Researcher: The site is marked by a tryptophan on one of the target's helices, with lysines and arginines around it. The target is a pyrin domain-containing protein from the fish Cyprinodon variegatus, and the binder is a helical minibinder of 94 residues.

The target sequence is MYSEENLSDFMDELTDDEFRRFKWHLKKETWNNIPPIKQAQLDKCDRLDTVDLMVQKYQLSGAATVMGIILEKQSRNDLINQTVSNLSPTRPI

The binder starts as SMRRTARRIVEAIERGASDREIARVANELTDAADRVLDRAMREGGLSRAMIDLLFRAWGMSNELYGKLKRGEITEREMREYHRFFKYLLRVLEN

A model of the two together, with the target as the first chain:
Amino acid sequence: MYSEENLSDFMDELTDDEFRRFKWHLKKETWNNIPPIKQAQLDKCDRLDTVDLMVQKYQLSGAATVMGIILEKQSRNDLINQTVSNLSPTRPI
Amino acid sequence: SMRRTARRIVEAIERGASDREIARVANELTDAADRVLDRAMREGGLSRAMIDLLFRAWGMSNELYGKLKRGEITEREMREYHRFFKYLLRVLEN
């Protein structure tokens, strides 16, 4: 079940470097024809502020989906920068 | 440009420049890191270690900017940012 508290718990598990990378991806993400959150809005955001902003912009279910998209990008960017992928329901290979 | 901006923020901190001046240079470093990261994400060509360093540079300079604008920086935090920017500059000069 996705609640705002669950999203905050996920964000609290990120190291500071992972959170910085998350925010960078967040300002680049166009999802469901909604433009990305602007950097000026993110400049002052800690983890709780960032979740609040995502829920305000995407609604709760949209925020959960965008969080999943970004976390997947961070995993792929950490390993290999060789394939563009939209997420299918399963991991490649 | 990123090397030059990293040098400028280190020098500003070391000479005790105003918070306003340090924030301005921090914002410039944030923009420079963002541009390099945008290119790397489109074109590749950077090692994972360099990408990690650039994300940290982007994040730490952006945080420093925000803390200075709000007047919320502590001496401990400034020392941590300063240490990181010296490391970044050393990497970029090699």
């Amino acid at each position: 079940m996705y609640s705002e508290e669950n999203l905050s718990d996920f964000m609290d598990e990120l190291t500071d470097d992972e959170f910085r990378r998350f925010k960078w991806h967040l300002k680049k993400e166009t999802w469901n024809n909604i433009p990305p959150i602007k950097q000026a809005q993110l400049d002052k955001c800690d983890r709780l502020d960032t979740v609040d902003l995502m829920v305000q912009k995407y609604q709760l279910s949209g925020a959960a989906t965008v969080m999943g998209i970004i976390l997947e990008k961070q995993s792929r960017n950490d390993l290999i920068n060789q394939t563009v992928s939209n997420l299918s329901p399963t991991r490649p290979i | 440009s990123m090397r030059r901006t990293a040098r400028r923020i280190v020098e500003a901190i070391e000479r005790g420049a105003s918070d306003r001046e340090i924030a301005r240079v921090a914002n410039e470093l944030t923009d420079a890191a963002d541009r390099v990261l945008d290119r790397a994400m489109r074109e590749g060509g950077l090692s994972r270690a360099m990408i990690d360093l650039l994300f940290r540079a982007w994040g730490m300079s952006n945080e420093l900017y925000g803390k200075l604008k709000r007047g919320e920086i502590t001496e401990r935090e400034m020392r941590e940012y300063h240490r990181f920017f010296k490391y970044l500059l050393r990497v970029l000069e090699n």

How do the two meet?

Modeller: Every structure and outcome I describe comes from a computed model, so it is plausible but unconfirmed by experiment. The binder uses its second and third helices. Its Leu37, Met41, Phe55 and Trp58 gather around that tryptophan, the target's Trp24. The binder's Asp34, Asp38, Asp52 and Glu63 form salt bridges with the target's Lys27, Lys28, Arg21 and Arg20, while binder Arg56 pairs with target Asp17. Farther along, the third helix passes the target's Asp43 and Lys44.

Researcher: What does G66S do in the binder's third helix?

Modeller: It ranks better than the starting design. Gly66 has no lasting contact with the target, whereas serine rests against the target's Asp43. The binder's Asn62 also gains a hydrogen bond to the target's Gln39. A small side chain probably fills a little space here, and serine is generally less costly to a helix than glycine. This variant becomes the current lead.

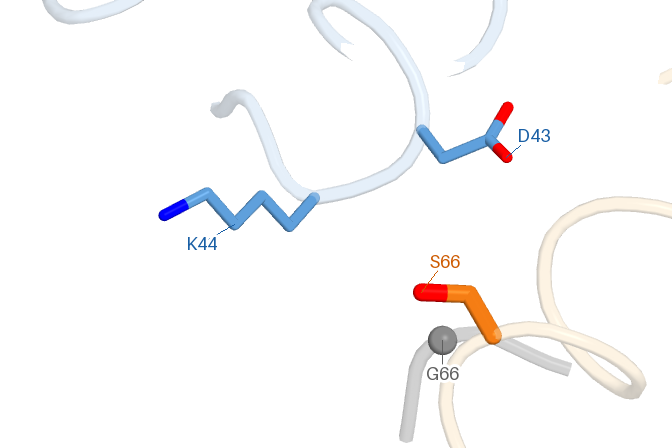
G66S beside the target's Asp43 and Lys44, with the old residue in gray, the new side chain in orange and target residues in blue. Here and below, any dashes link polar atoms that lie close in one sampled model; the text counts only contacts that most of the models share.

Researcher: And M2L, in the first helix?

Modeller: The predicted effect is neutral, with a rank about level with the current lead. Neither methionine nor leucine stays in contact with the target, so this exchange of hydrophobic side chains has little opportunity to alter the interface. Met2 stays.

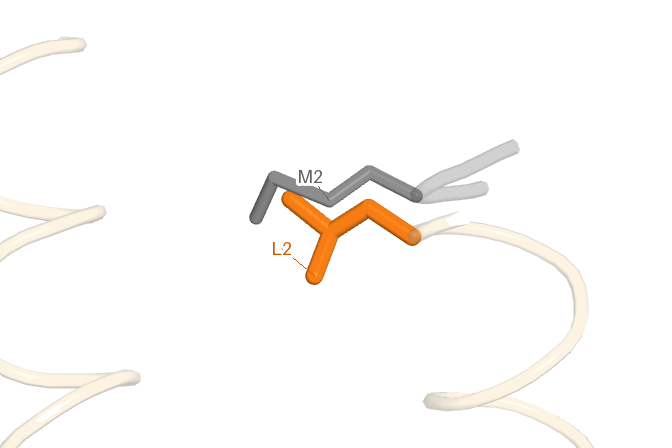
M2L, with no target residue near enough to be drawn.

Researcher: How does N62D fare?

Modeller: It is predicted to be severely damaging. In the current lead, Asn62 on the third helix hydrogen bonds to the target's Gln39 and Asp43. With aspartate, the model cannot place the binder reliably, so there are no new contacts to interpret. The two side chains are nearly the same shape, but aspartate lacks the amide's hydrogen bond donor and brings a negative charge toward Asp43. Repulsion is a likely cause, and the mutation is dropped.

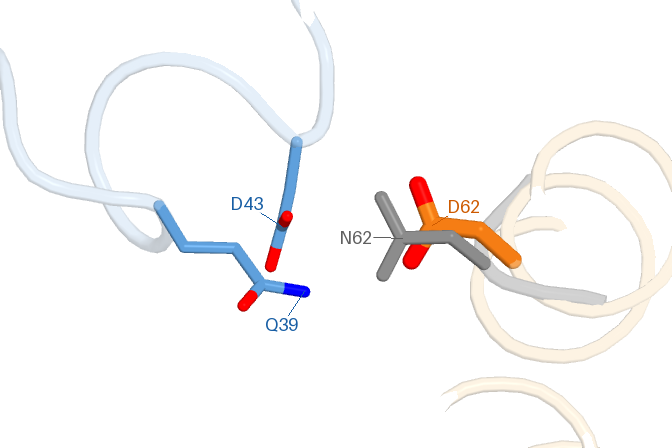
N62D with the target's Gln39 and Asp43.

Researcher: What about reversing a charge with R48E?

Modeller: That variant ranks better. Arg48, on the third helix, makes no persistent contact with the target, and glutamate only grazes the target's Asn81. So slight a touch does not explain the gain. A more negative binder might suit a site rich in basic residues, but that is conjecture. The current lead now carries G66S/R48E.

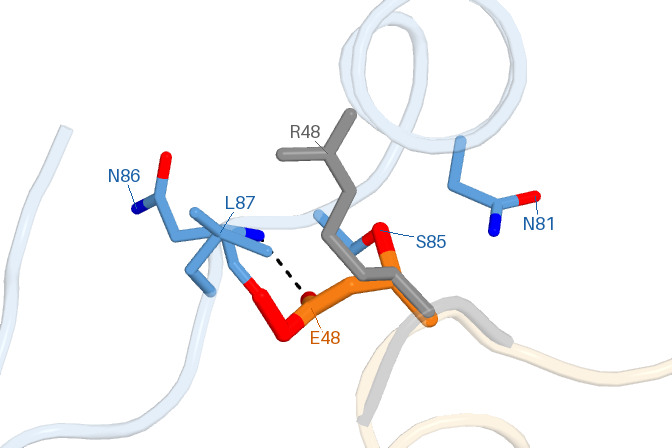
R48E near the target's Asn81, Ser85, Asn86 and Leu87, with the old binder superimposed on the new pose.

Researcher: D38E keeps the charge and lengthens the side chain. What happens?

Modeller: The predicted effect is negative. Asp38, on the second helix, forms a salt bridge with the target's Lys28. Glutamate keeps that bridge and also leans against Trp24 and Lys28, so the contacts alone don't account for the decline. Perhaps the longer, more flexible chain pays a price to reach a partner that aspartate already reaches. The current lead keeps Asp38.

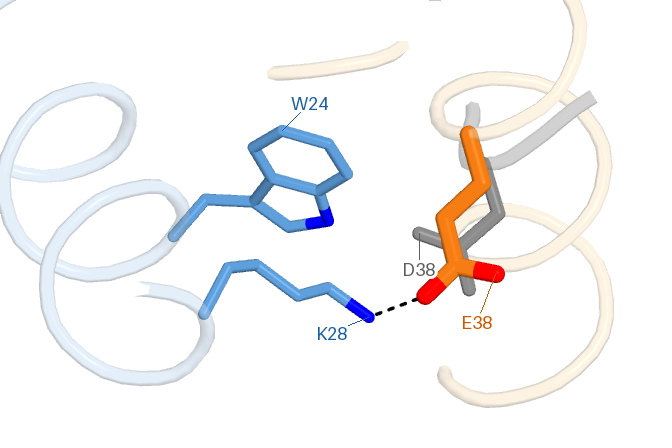
D38E with the target's Trp24 and Lys28.

Researcher: What comes of L37M, on the same helix?

Modeller: It ranks far worse. Leu37 lies against the target's Trp24, and with methionine there the model finds no trustworthy arrangement of the complex. Both residues are hydrophobic, so I infer that shape matters: branched leucine may present a firmer surface to the indole ring than a straight, flexible chain does. Leucine is retained.

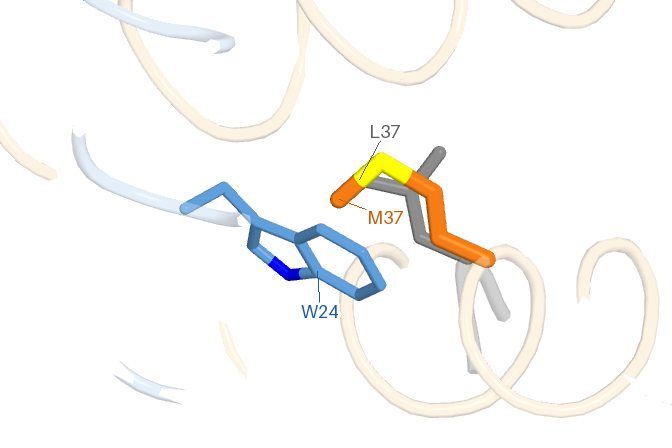
L37M beside the target's Trp24.

Researcher: Returning to position 66, how does S66D compare?

Modeller: S66D is predicted to be strongly deleterious. Serine sits against the target's Asp43, while aspartate only brushes Asp43 and Lys44 and forms no salt bridge with the lysine. As at position 62, a carboxylate near Asp43 probably meets repulsion. Of the residues seen at 66, small, uncharged serine suits it best, and it remains.

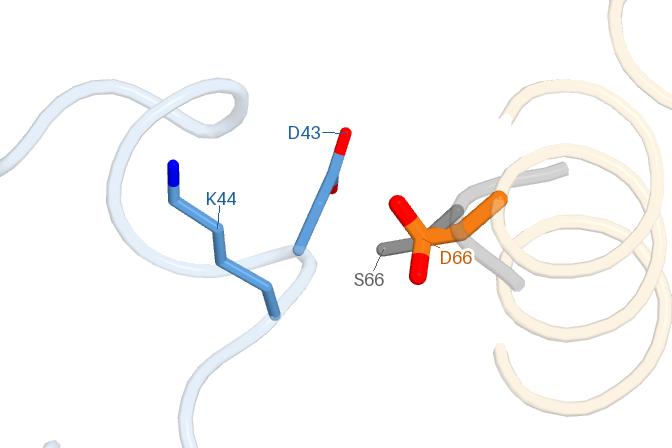
S66D with the target's Asp43 and Lys44.

Researcher: What is the prediction for D34E?

Modeller: It ranks far below the current lead. Asp34, on the second helix, hydrogen bonds to the target's Trp24 and forms salt bridges with Lys27 and Lys28. Glutamate preserves the bridges but loses the bond to the tryptophan. Lysines are flexible enough to follow a shifted carboxylate, whereas a rigid indole needs its partner in the right spot. The extra methylene probably spoils that geometry, so Asp34 stays.

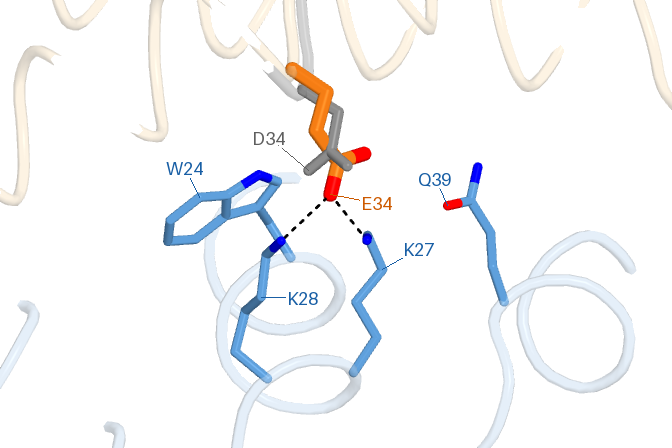
D34E among the target's Trp24, Lys27, Lys28 and Gln39.

Researcher: What does R56N do on the third helix?

Modeller: Its predicted effect is strongly negative. Arg56 forms a salt bridge with the target's Asp17. Asparagine gives that up and hydrogen bonds to the target's Arg20 instead. It is shorter and uncharged, and the new bond apparently cannot make up for the lost ion pair. The mutation is not kept.

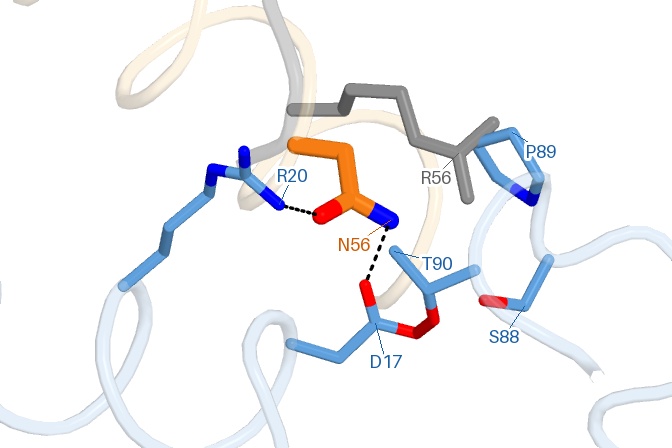
R56N with the target's Asp17, Arg20, Ser88, Pro89 and Thr90.

Researcher: And the longer side chain of R56M?

Modeller: This too ranks far worse, and the binder's position on the target becomes uncertain. Methionine resembles the hydrocarbon stem of arginine but has no positive tip to offer Asp17. That suggests length alone is insufficient. Arg56 remains in the current lead.

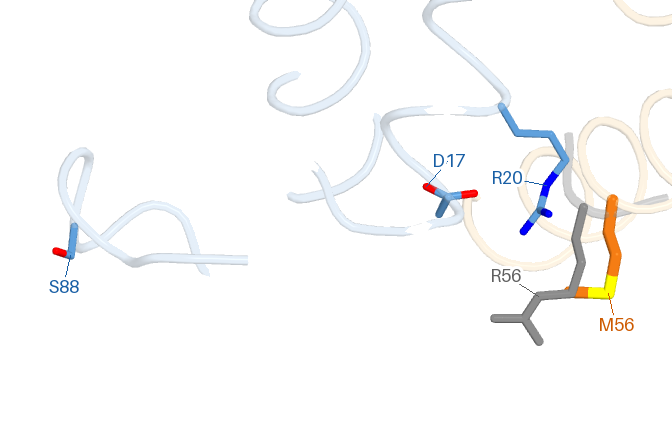
R56M near the target's Asp17, Arg20 and Ser88.

Researcher: What happens with a smaller residue at 37, in L37A?

Modeller: It is predicted to be highly damaging. Alanine still touches the target's Trp24, though a methyl group can cover much less of the ring than leucine. Elsewhere, the binder's Trp58 loses its contact with the target's Lys23, hinting that the surrounding fit shifts. Together with the methionine result, this suggests that both the bulk and the shape of Leu37 count, and it stays.

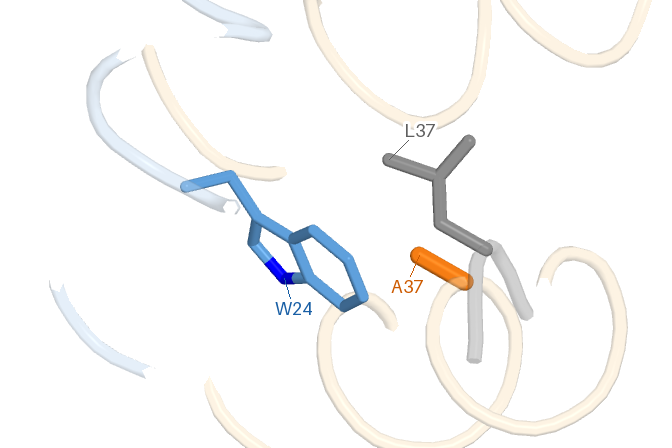
L37A beside the target's Trp24.

Researcher: How about an aromatic residue at 56, with R56Y?

Modeller: The variant ranks far worse and yields no dependable model of the bound state. Tyrosine has size and a hydroxyl that can donate a hydrogen bond, but it cannot reproduce arginine's salt bridge to Asp17. The missing charge is again the simplest inference. The current lead is unchanged.

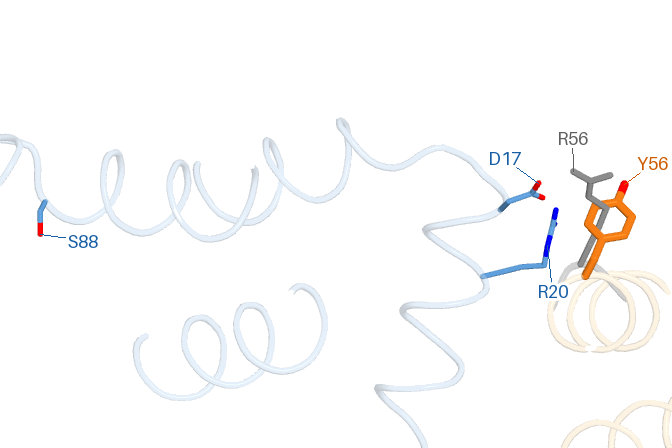
R56Y near the target's Asp17, Arg20 and Ser88.

Researcher: Where does R70E land?

Modeller: It ranks worse. At this end of the third helix, Arg70 makes only glancing contact with the target's Lys44, and so does glutamate. One might expect an acid to pair with the lysine, but no salt bridge appears, and the contacts leave the loss unexplained. An opposite charge nearby is no guarantee of a useful interaction. Arg70 is kept.

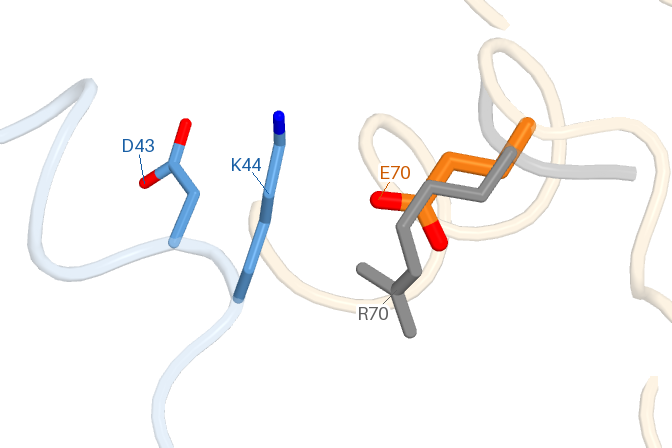
R70E with the target's Asp43 and Lys44.

Researcher: What does N62L do to the contacts with Gln39 and Asp43?

Modeller: The mutation is predicted to be beneficial. Asparagine's hydrogen bonds to those target residues give way to leucine nestling against both, and the binder's Trp58 gains contact with Gln39. Polar side chains have carbon portions that a hydrophobic partner can cover, and leucine also favors a helix. Given the aspartate result, this position seems to need an uncharged, well-fitting residue more than it needs hydrogen bonds. The current lead becomes G66S/R48E/N62L.

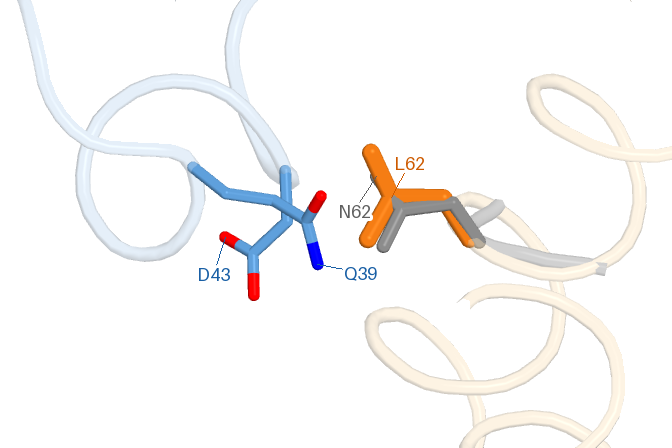
N62L with the target's Gln39 and Asp43.

Researcher: On that background, what is the effect of R56V?

Modeller: The predicted effect is sharply negative. Arg56 both lies against the target's Asp17 and forms a salt bridge with it, while valine merely skims Arg20. The binder's Met60 loses its contact with Arg20, and Glu63 loses its salt bridge to the same residue. New contacts, from binder Asp38 to Trp24 and from binder Trp58 to Arg20, do not compensate. Every replacement at 56 removes the positive charge, which points to the Asp17 pairing as the common loss. Arginine stays.

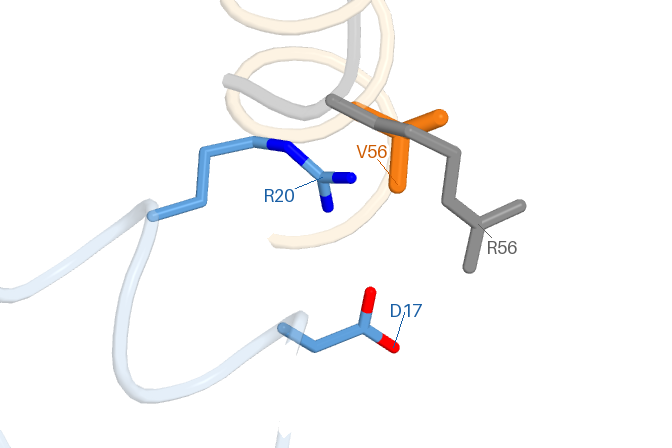
R56V with the target's Asp17 and Arg20.

Researcher: And F55L, next door?

Modeller: It ranks far worse than the current lead. Phe55 lies against the target's Arg21 and Trp24. Leucine reaches both, plus Arg20, but the interface rearranges around it. On the binder's side, Asp38 gains contact with Trp24 and Glu48 forms a salt bridge with Arg21, while Asp52 comes close to the like-charged Asp17. Arg56 no longer lies snugly against Asp17, Trp58 loses Lys23, and Met60 loses Arg20. A flat aromatic ring probably fits between arginine and tryptophan in a way leucine cannot. Phe55 is retained.

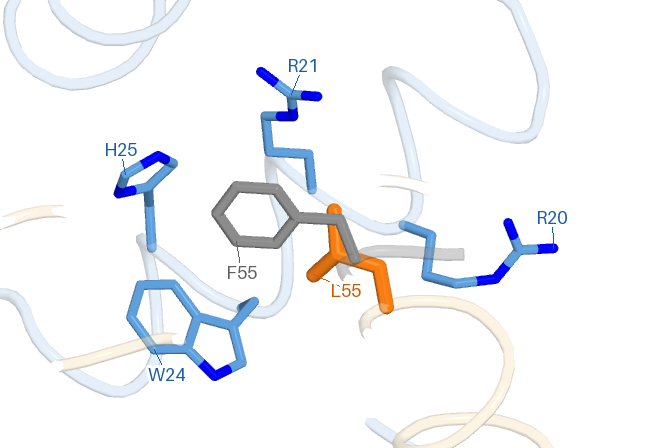
F55L among the target's Arg20, Arg21, Trp24 and His25.

Researcher: Which design comes out best overall?

Modeller: G66S/R48E/N62L, which ranks far better than the start and has a confidently predicted interface.

Its sequence is SMRRTARRIVEAIERGASDREIARVANELTDAADRVLDRAMREGGLSEAMIDLLFRAWGMSLELYSKLKRGEITEREMREYHRFFKYLLRVLEN

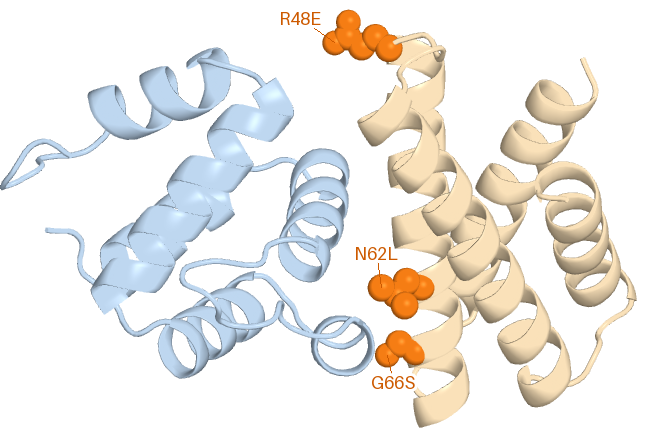
The whole final complex, with the target in pale blue, the binder in pale orange and the side chains that differ from the start as orange spheres.

Researcher: What does this target want from a binder?

Modeller: The predictions favor a closely fitted surround for the target's Trp24: branched leucine at binder position 37, aromatic phenylalanine at 55, and a short aspartate at 34 that bonds to the ring while pairing with Lys27 and Lys28. Met41 and Trp58 complete that surround, though neither is varied here. The predictions also favor arginine at 56 for Asp17 and aspartate at 38 for Lys28, alongside the untested salt bridges from Asp52 and Glu63 to the target's arginines.

Facing Gln39 and Asp43, the preferred side chains are uncharged, with leucine at 62 and serine at 66. At the margins, glutamate is favored at 48 and arginine at 70, for less certain reasons. The changes predicted to hurt are placing acids near Asp43, removing the positive charge at 56, lengthening the aspartates at 34 and 38, and shrinking or reshaping the hydrophobic residues that meet Trp24.